# Shaping a minibinder against a tail completion protein

The starting design is a 67-residue, three-helix minibinder that lays its second helix and the preceding loop across the strands of a tail completion protein. None of these binders has been made or tested, and all structures and binding outcomes are computed.

Target sequence: MIYDVKELVYATLDSIPEISGHISPQYPDEMTEFPCVVYSTEHAAYFKDSNQEEQQTQWTFTIDIFGQGSLDDIQNEIIGKFEPMGFKYTAVDQNLNGISRIGITFRGIVDNGLLHVFEN

Starting binder: MEHFSPEMKKALKEVVKTVRKLYKKHANSPFPLTRASGIVVILHMMQKAGFKVSSKDLNEMADEVLQ

Modelled complex:
């Protein structure tokens, strides 16, 4: 069984008060309310055992934070939730025509039996 | 895009210029802009111009900009 990191990502993001209710898996609706967060997830088999059962899954998830003004506190909250789980990240800070963007990419390998994260 | 009002097309002309400039500015960045980045800028600029933009229209605008 593959552990559902997609549900974990949503639930973890929604636990952060500053962004709760402002999280979308694609893009904001017709009315943009800042701050808003967009996420996406990808996974691939990392290790299958001799019975072709996927024991370890490589996960990558990208989180975009959009807003006006500083997003540092939100960034720190997000990193503080996922990094202790074992996901490594890279981040970018940009200004897009007066809109602040922080993009964060988390990566990790999930052992589906032990339900823990390690890096390659 | 042919179904957009003349007023929307005029506003979109300015949006296209801005968003394409942003994508060119960041094209060689190790962290290039995402489609979500483009969509957020498009939506924000169209809303500031006073337009309501449906999800369908927003995706058409993004497709036009990102060609």
């Amino acid at each position: 069984m593959i552990y559902d990191v997609k549900e974990l990502v949503y639930a973890t993001l929604d636990s952060i008060p500053e962004i709760s209710g402002h999280i979308s898996p694609q893009y904001p609706d017709e009315m943009t309310e800042f701050p808003c967060v967009v996420y996406s997830t990808e996974h691939a088999a990392y290790f299958k055992d001799s019975n072709q059962e996927e024991q370890q899954t490589q996960w990558t998830f990208t989180i975009d934070i959009f807003g006006q003004g500083s997003l540092d506190d939100i960034q720190n909250e997000i990193i503080g939730k996922f990094e202790p789980m074992g996901f490594k990240y890279t981040a970018v800070d940009q200004n897009l025509n007066g809109i602040s963007r922080i993009g964060i990419t988390f990566r990790g390998i999930v052992d589906n039996g032990l339900l823990h994260v390690f890096e390659n | 895009m042919e179904h957009f009002s003349p007023e929307m097309k005029k506003a979109l002309k300015e949006v296209v210029k801005t968003v394409r400039k942003l994508y060119k500015k960041h094209a060689n960045s190790p962290f290039p802009l995402t489609r979500a980045s483009g969509i957020v800028v498009i939506l924000h600029m169209m809303q500031k111009a006073g337009f309501k933009v449906s999800s369908k229209d927003l995706n058409e605008m993004a497709d036009e900009v990102l060609q």

On binder helix 2, Ala36, Ser37 and Val40 gather around target Phe66. Ser37 also hydrogen-bonds to target Arg101, as binder Thr34 does to target Asp64. Helix 1 rests against target Gln94, Leu96 and Asn97, while helix 3 reaches target Tyr27. Each step edits the best design so far.

## Step 1: H44F and Q47R

On binder helix 2, His44 touches target Ile99 and Gln47 touches target Met31. The pair gives a large predicted gain and is carried forward. Phe44 spans target Phe34 and Ile99, while Arg47 hydrogen-bonds to the target backbone at Glu30 and Thr32 and forms a salt bridge with Glu33. Better hydrophobic cover and a positive charge beside an acidic loop could both contribute.

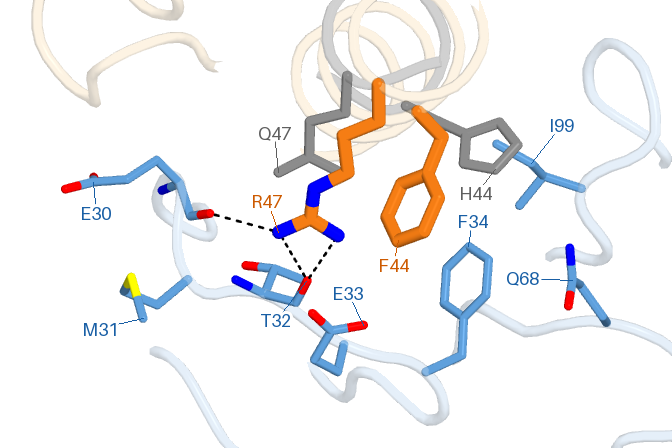
H44F and Q47R, with old side chains gray and new ones orange, near target Glu30, Glu33, Phe34 and Ile99 in blue. The close-ups each come from a single predicted structure, whose polar contacts are dashed; the text goes by what most predictions agree on, which may be fewer bonds.

## Step 2: F31L and S37N

Phe31, in the binder loop, lies against target Thr62, Val92, Arg101, Gly103 and Ile104; binder Ser37 bonds to target Arg101. This variant ranks far worse. Asn37 bonds to target Asp64 and Arg101, but binder Thr34 and Pro32 lose their bonds to those residues, suggesting a disrupted polar network.

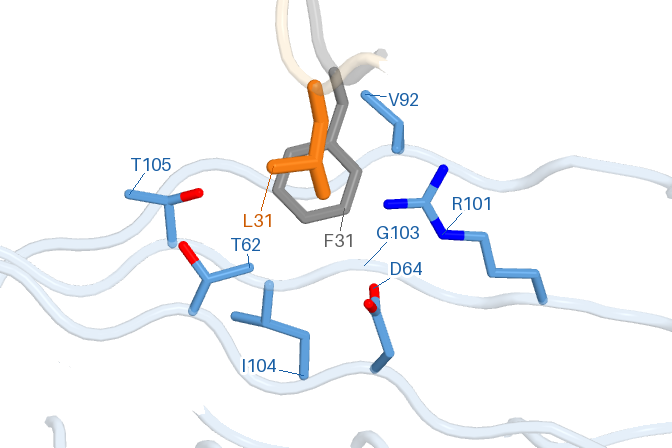
F31L among target Thr62, Val92, Arg101 and Gly103.

## Step 3: V40E, F44T and L58V

Binder Val40 and Phe44 share target Phe34 and Ile99, and Leu58 on helix 3 meets target Asp29 and Glu30. The edits are predicted to impair binding severely. No reliable pose emerges; burying a carboxylate in a hydrophobic patch is one plausible cause.

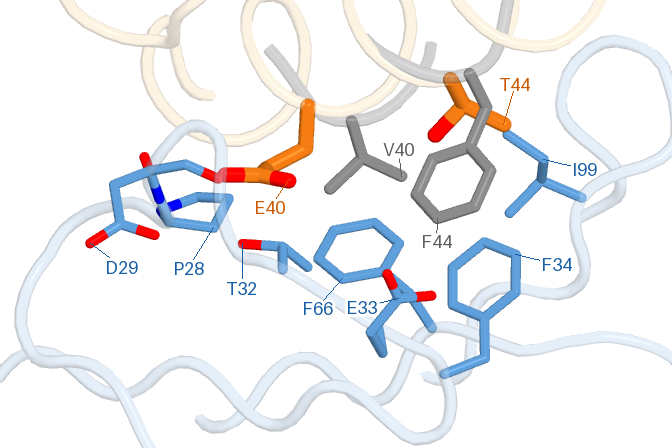
V40E and F44T overlaid on the earlier pose, near target Pro28, Phe34, Phe66 and Ile99.

## Step 4: F31N, L33P and L43I

Binder Phe31 covers the strands around target Val92, Leu33 touches target Leu96, and Leu43 on helix 2 touches target Glu30. The variant comes out ahead in the prediction, and all three edits stay. Asn31 hydrogen-bonds to target Thr90 and Thr105, Pro33 meets target Gln94 and Leu96, and Ile43 meets target Thr32. An amide probably suits the threonine hydroxyls, and proline may stiffen the loop, though neither effect is isolated.

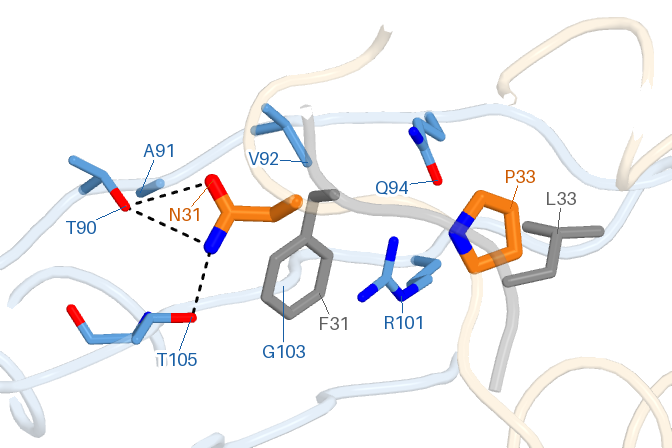
F31N and L33P beside target Thr90, Val92, Gln94 and Thr105.

## Step 5: S37F, V41W and F44V

Along binder helix 2, Ser37 contacts target Phe66 and Arg101, Val41 target Leu96, and Phe44 target Thr32, Phe34 and Ile99. The predicted loss is large, and the binder cannot be placed with confidence. Two bulky rings may simply not fit under the helix.

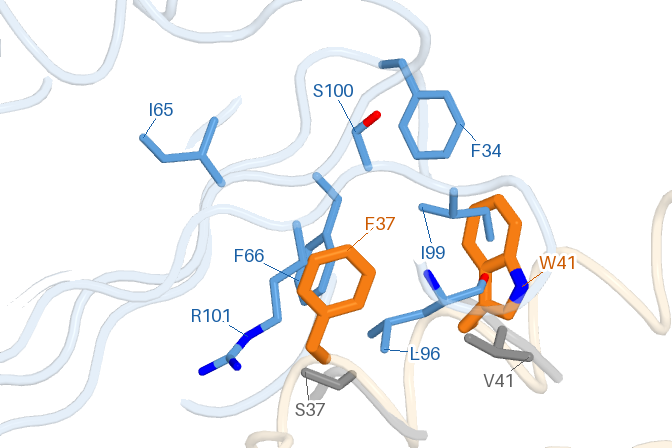
S37F and V41W overlaid on the earlier pose, by target Phe66, Leu96 and Arg101.

## Step 6: M45R and S55E

Binder Met45 only grazes target Asn97, while Ser55 on helix 3 hydrogen-bonds to target Glu30 and the Pro28 backbone. The result is far inferior by the score. Its pose is uncertain, but a glutamate next to target Asp29 and Glu30 would likely be repelled.

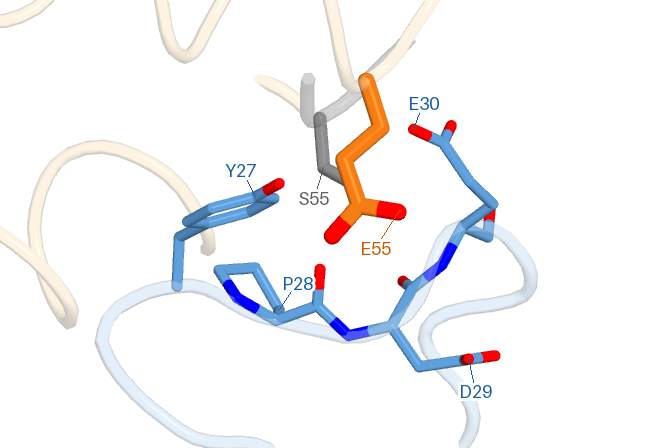
S55E overlaid on the earlier pose, beside target Pro28, Asp29 and Glu30.

## Step 7: N31W and F44I

Binder Asn31 bonds to target Thr90 and Thr105, and Phe44 covers target Thr32, Phe34 and Ile99. This combination ranks worse. Trp31 rests on target Val92 and Thr105 without the threonine hydrogen bonds, and Ile44 no longer reaches target Thr32. Either change might explain the loss.

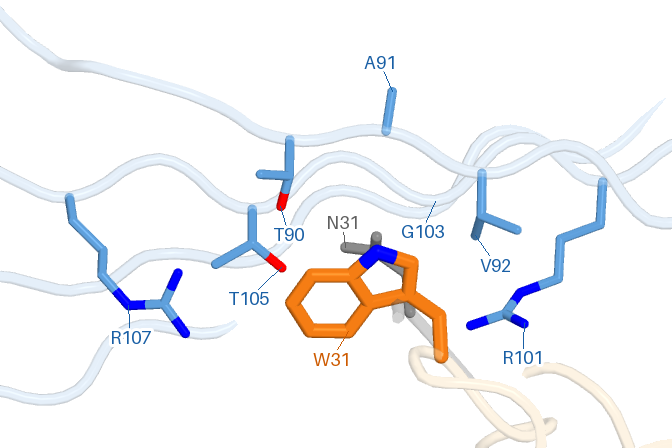
N31W over target Thr90, Val92 and Thr105.

## Step 8: A36Y and N59G

Binder Ala36 tucks against target Val38 and Phe66, and Asn59 on helix 3 leans on target Tyr27. The variant falls far behind in the prediction. Tyr36 contacts target Gln26 and Tyr27 instead, apparently too large for alanine's niche. Gly59 hardly reaches target Tyr27 and may also loosen its helix.

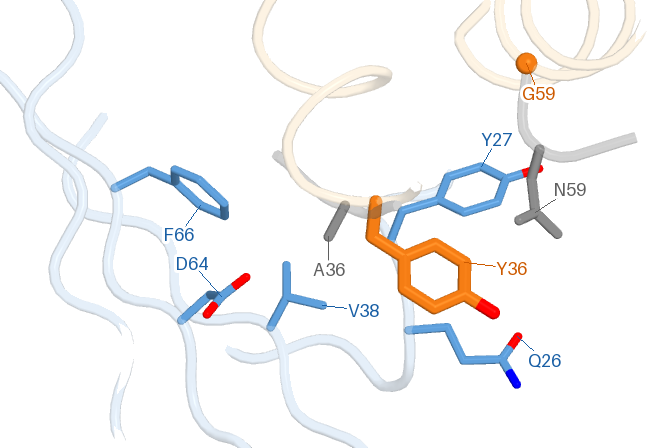
A36Y and N59G with target Gln26, Tyr27, Val38 and Phe66.

## Step 9: T18H and N59V

Thr18 on binder helix 1 brushes target Asn97, and Asn59 touches target Tyr27. A large predicted loss follows, with no dependable pose. These modest contacts do not explain it.

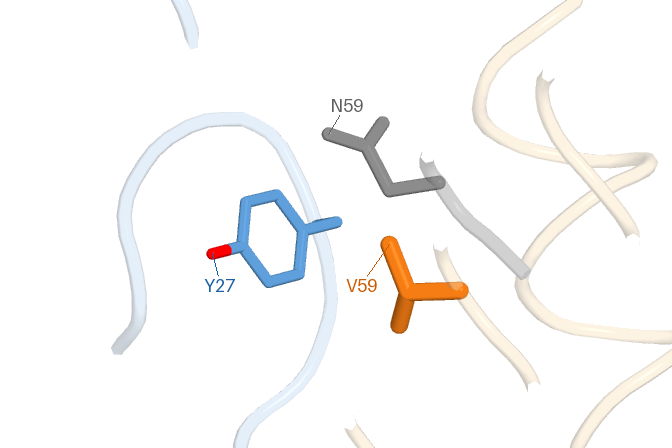
N59V overlaid on the earlier pose, next to target Tyr27.

## Step 10: T18I and I39T

Binder Thr18 skims target Asn97, while Ile39 on helix 2 sits against target Pro28. The pair is predicted to impair binding. Ile18 now presses on target Asn97 and Thr39 touches target Tyr27 and Pro28, but binder Ser54 loses its bond to target Glu30. Threonine may offer those rings a poorer hydrophobic surface.

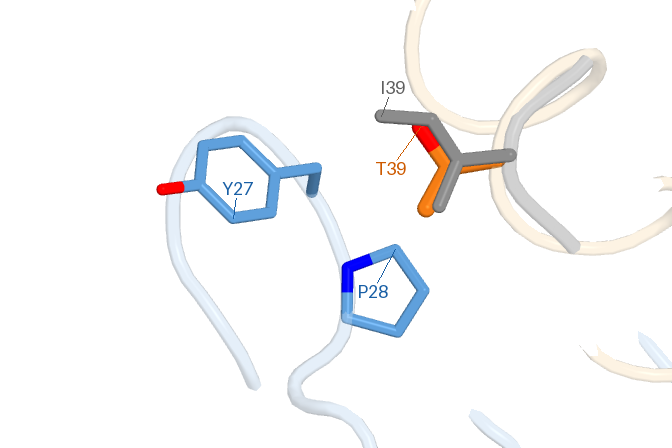
I39T against target Tyr27 and Pro28.

## Step 11: S37G and F44I

Binder Ser37 bonds to target Arg101, and Phe44 lies over target Phe34 and Ile99. This design ranks much worse and finds no convincing pose. Glycine removes the hydroxyl and favors helices poorly, which may compound the loss of the ring.

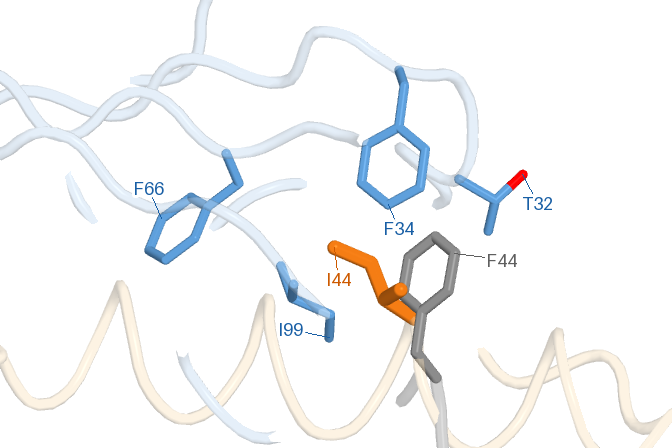
F44I near target Thr32, Phe34 and Ile99.

## Step 12: L22F and F44L

Leu22 on binder helix 1 meets target Leu96; Phe44 meets target Thr32, Phe34 and Ile99. By the score, the variant is greatly inferior. Phe22 spreads onto target Gln94 and Asn95, Leu44 lets go of target Thr32, and binder Ser37 loses its bond to target Arg101. The added bulk at 22 may shift how the binder sits.

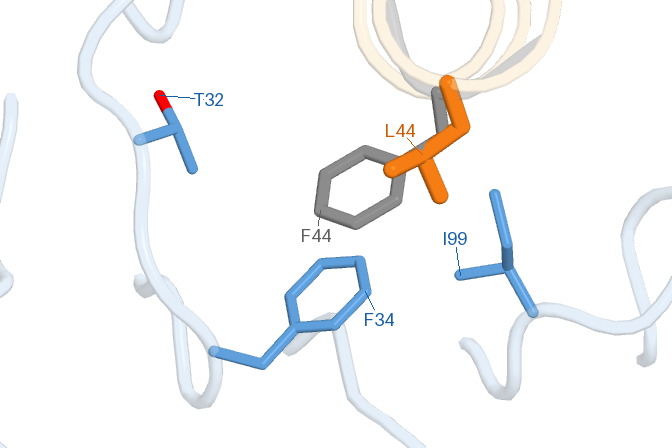
F44L beside target Thr32, Phe34 and Ile99.

## Step 13: H26F and P32A

His26 on binder helix 1 touches target Gln94, and the backbone of loop residue Pro32 bonds to target Arg101. The edits come out behind in the prediction. Phe26 keeps its contact, but Ala32 drops the backbone bond and binder Ser29 loses its bond to target Gln94. Proline may have been holding the loop in shape.

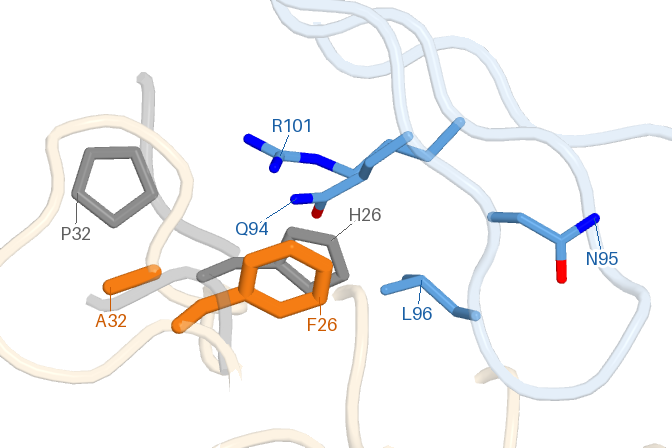
H26F and P32A near target Gln94 and Arg101.

## Step 14: I39Q, F44L and K56Q

Binder Ile39 touches target Pro28, Phe44 covers target Phe34 and Ile99, and Lys56 on helix 3 bonds through its backbone to target Glu30. Binding is predicted to be badly impaired, and the placement is unresolved. A less hydrophobic face on helix 2 is a possible reason.

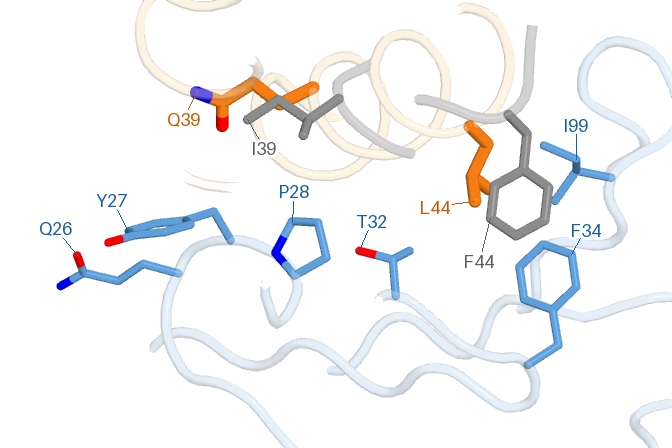
I39Q and F44L overlaid on the earlier pose, with target Tyr27, Pro28, Phe34 and Ile99.

## Step 15: H26S and A36R

Binder His26 rests on target Gln94, and Ala36 on target Val38 and Phe66. The variant ranks far worse, without a trustworthy pose. Like tyrosine, arginine probably overfills position 36, even with target Asp64 nearby.

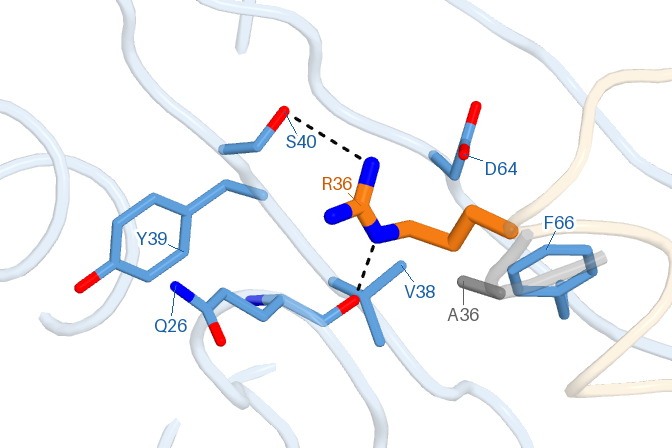
A36R among target Val38, Asp64 and Phe66.

## Step 16: S29D, S37M and I43N

Ser29 in the binder loop bonds to target Gln94, Ser37 bonds to target Arg101, and Ile43 touches target Thr32. Together the edits bring a heavy predicted loss. Asp29 keeps its bond and Asn43 finds the backbone of target Met31. Met37 contacts target Phe66, Leu96 and Arg101 but makes no hydrogen bond, again suggesting that a small hydroxyl fits better there.

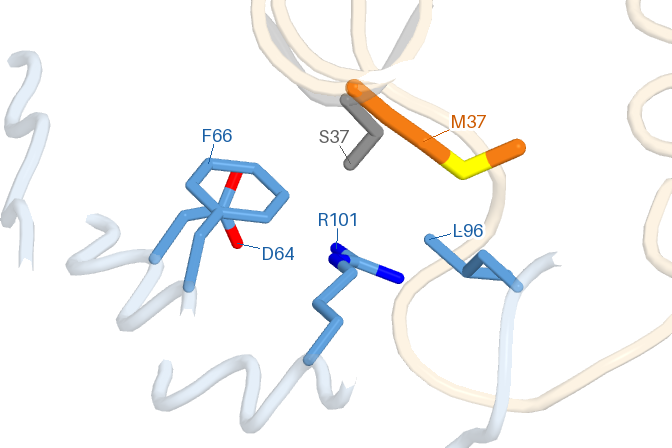
S37M between target Asp64, Phe66, Leu96 and Arg101.

## Step 17: L22I and N59Q

Binder Leu22 contacts target Leu96, and Asn59 contacts target Tyr27. This pair is superior by the score and is kept. Ile22 stays on target Leu96, while Gln59 has no lasting target contact. Binder Ile39 picks up target Tyr27, Leu58 reaches target Asp29, and Arg47 regains the backbone of target Glu30. The binder may settle differently, but other contacts are lost and the cause remains unclear.

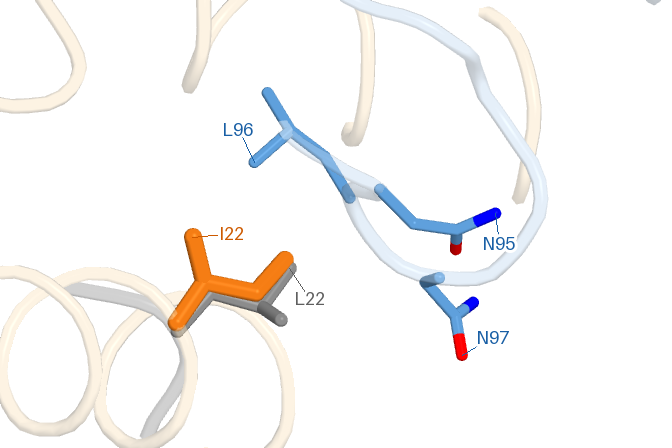
L22I near target Asn95, Leu96 and Asn97.

## The final design

The best design overall carries L22I, F31N, L33P, L43I, H44F, Q47R and N59Q, and it ranks far better than the start, with a confidently predicted interface.

Final binder: MEHFSPEMKKALKEVVKTVRKIYKKHANSPNPPTRASGIVVIIFMMRKAGFKVSSKDLQEMADEVLQ

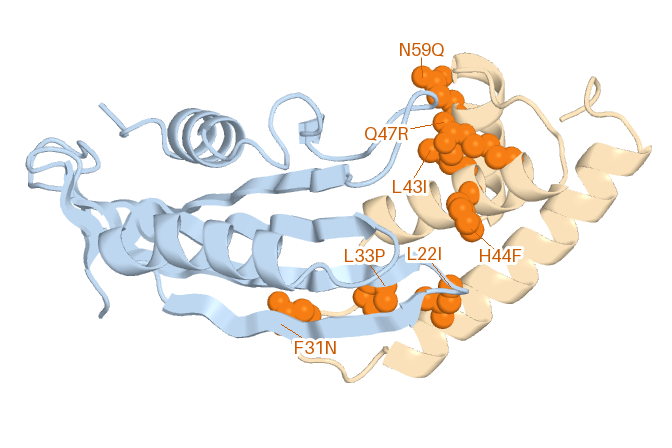
The final complex, with the target pale blue, the binder pale orange and side chains that differ from the start as orange spheres.

## What this target wants from a binder

Because the edits come in groups, preferences at single positions are inferences. The predictions favor a closely fitted helix 2: tiny Ala36 against target Val38 and Phe66, Ser37 bonding to target Arg101, and hydrophobic Ile39, Val40 and Phe44 over target Tyr27, Pro28, Phe34 and Ile99. Every variant that replaces binder Ser37 or Phe44 ranks worse.

On either side, the predictions favor polar partners: binder Arg47 at the target's acidic loop, Asn31 at target Thr90 and Thr105, and Thr34 at target Asp64, with binder Pro32 and Pro33 likely bracing their loop. They disfavor bulk at binder positions 36 and 37, polar replacements on the hydrophobic face, and negative charge facing target Asp29 and Glu30.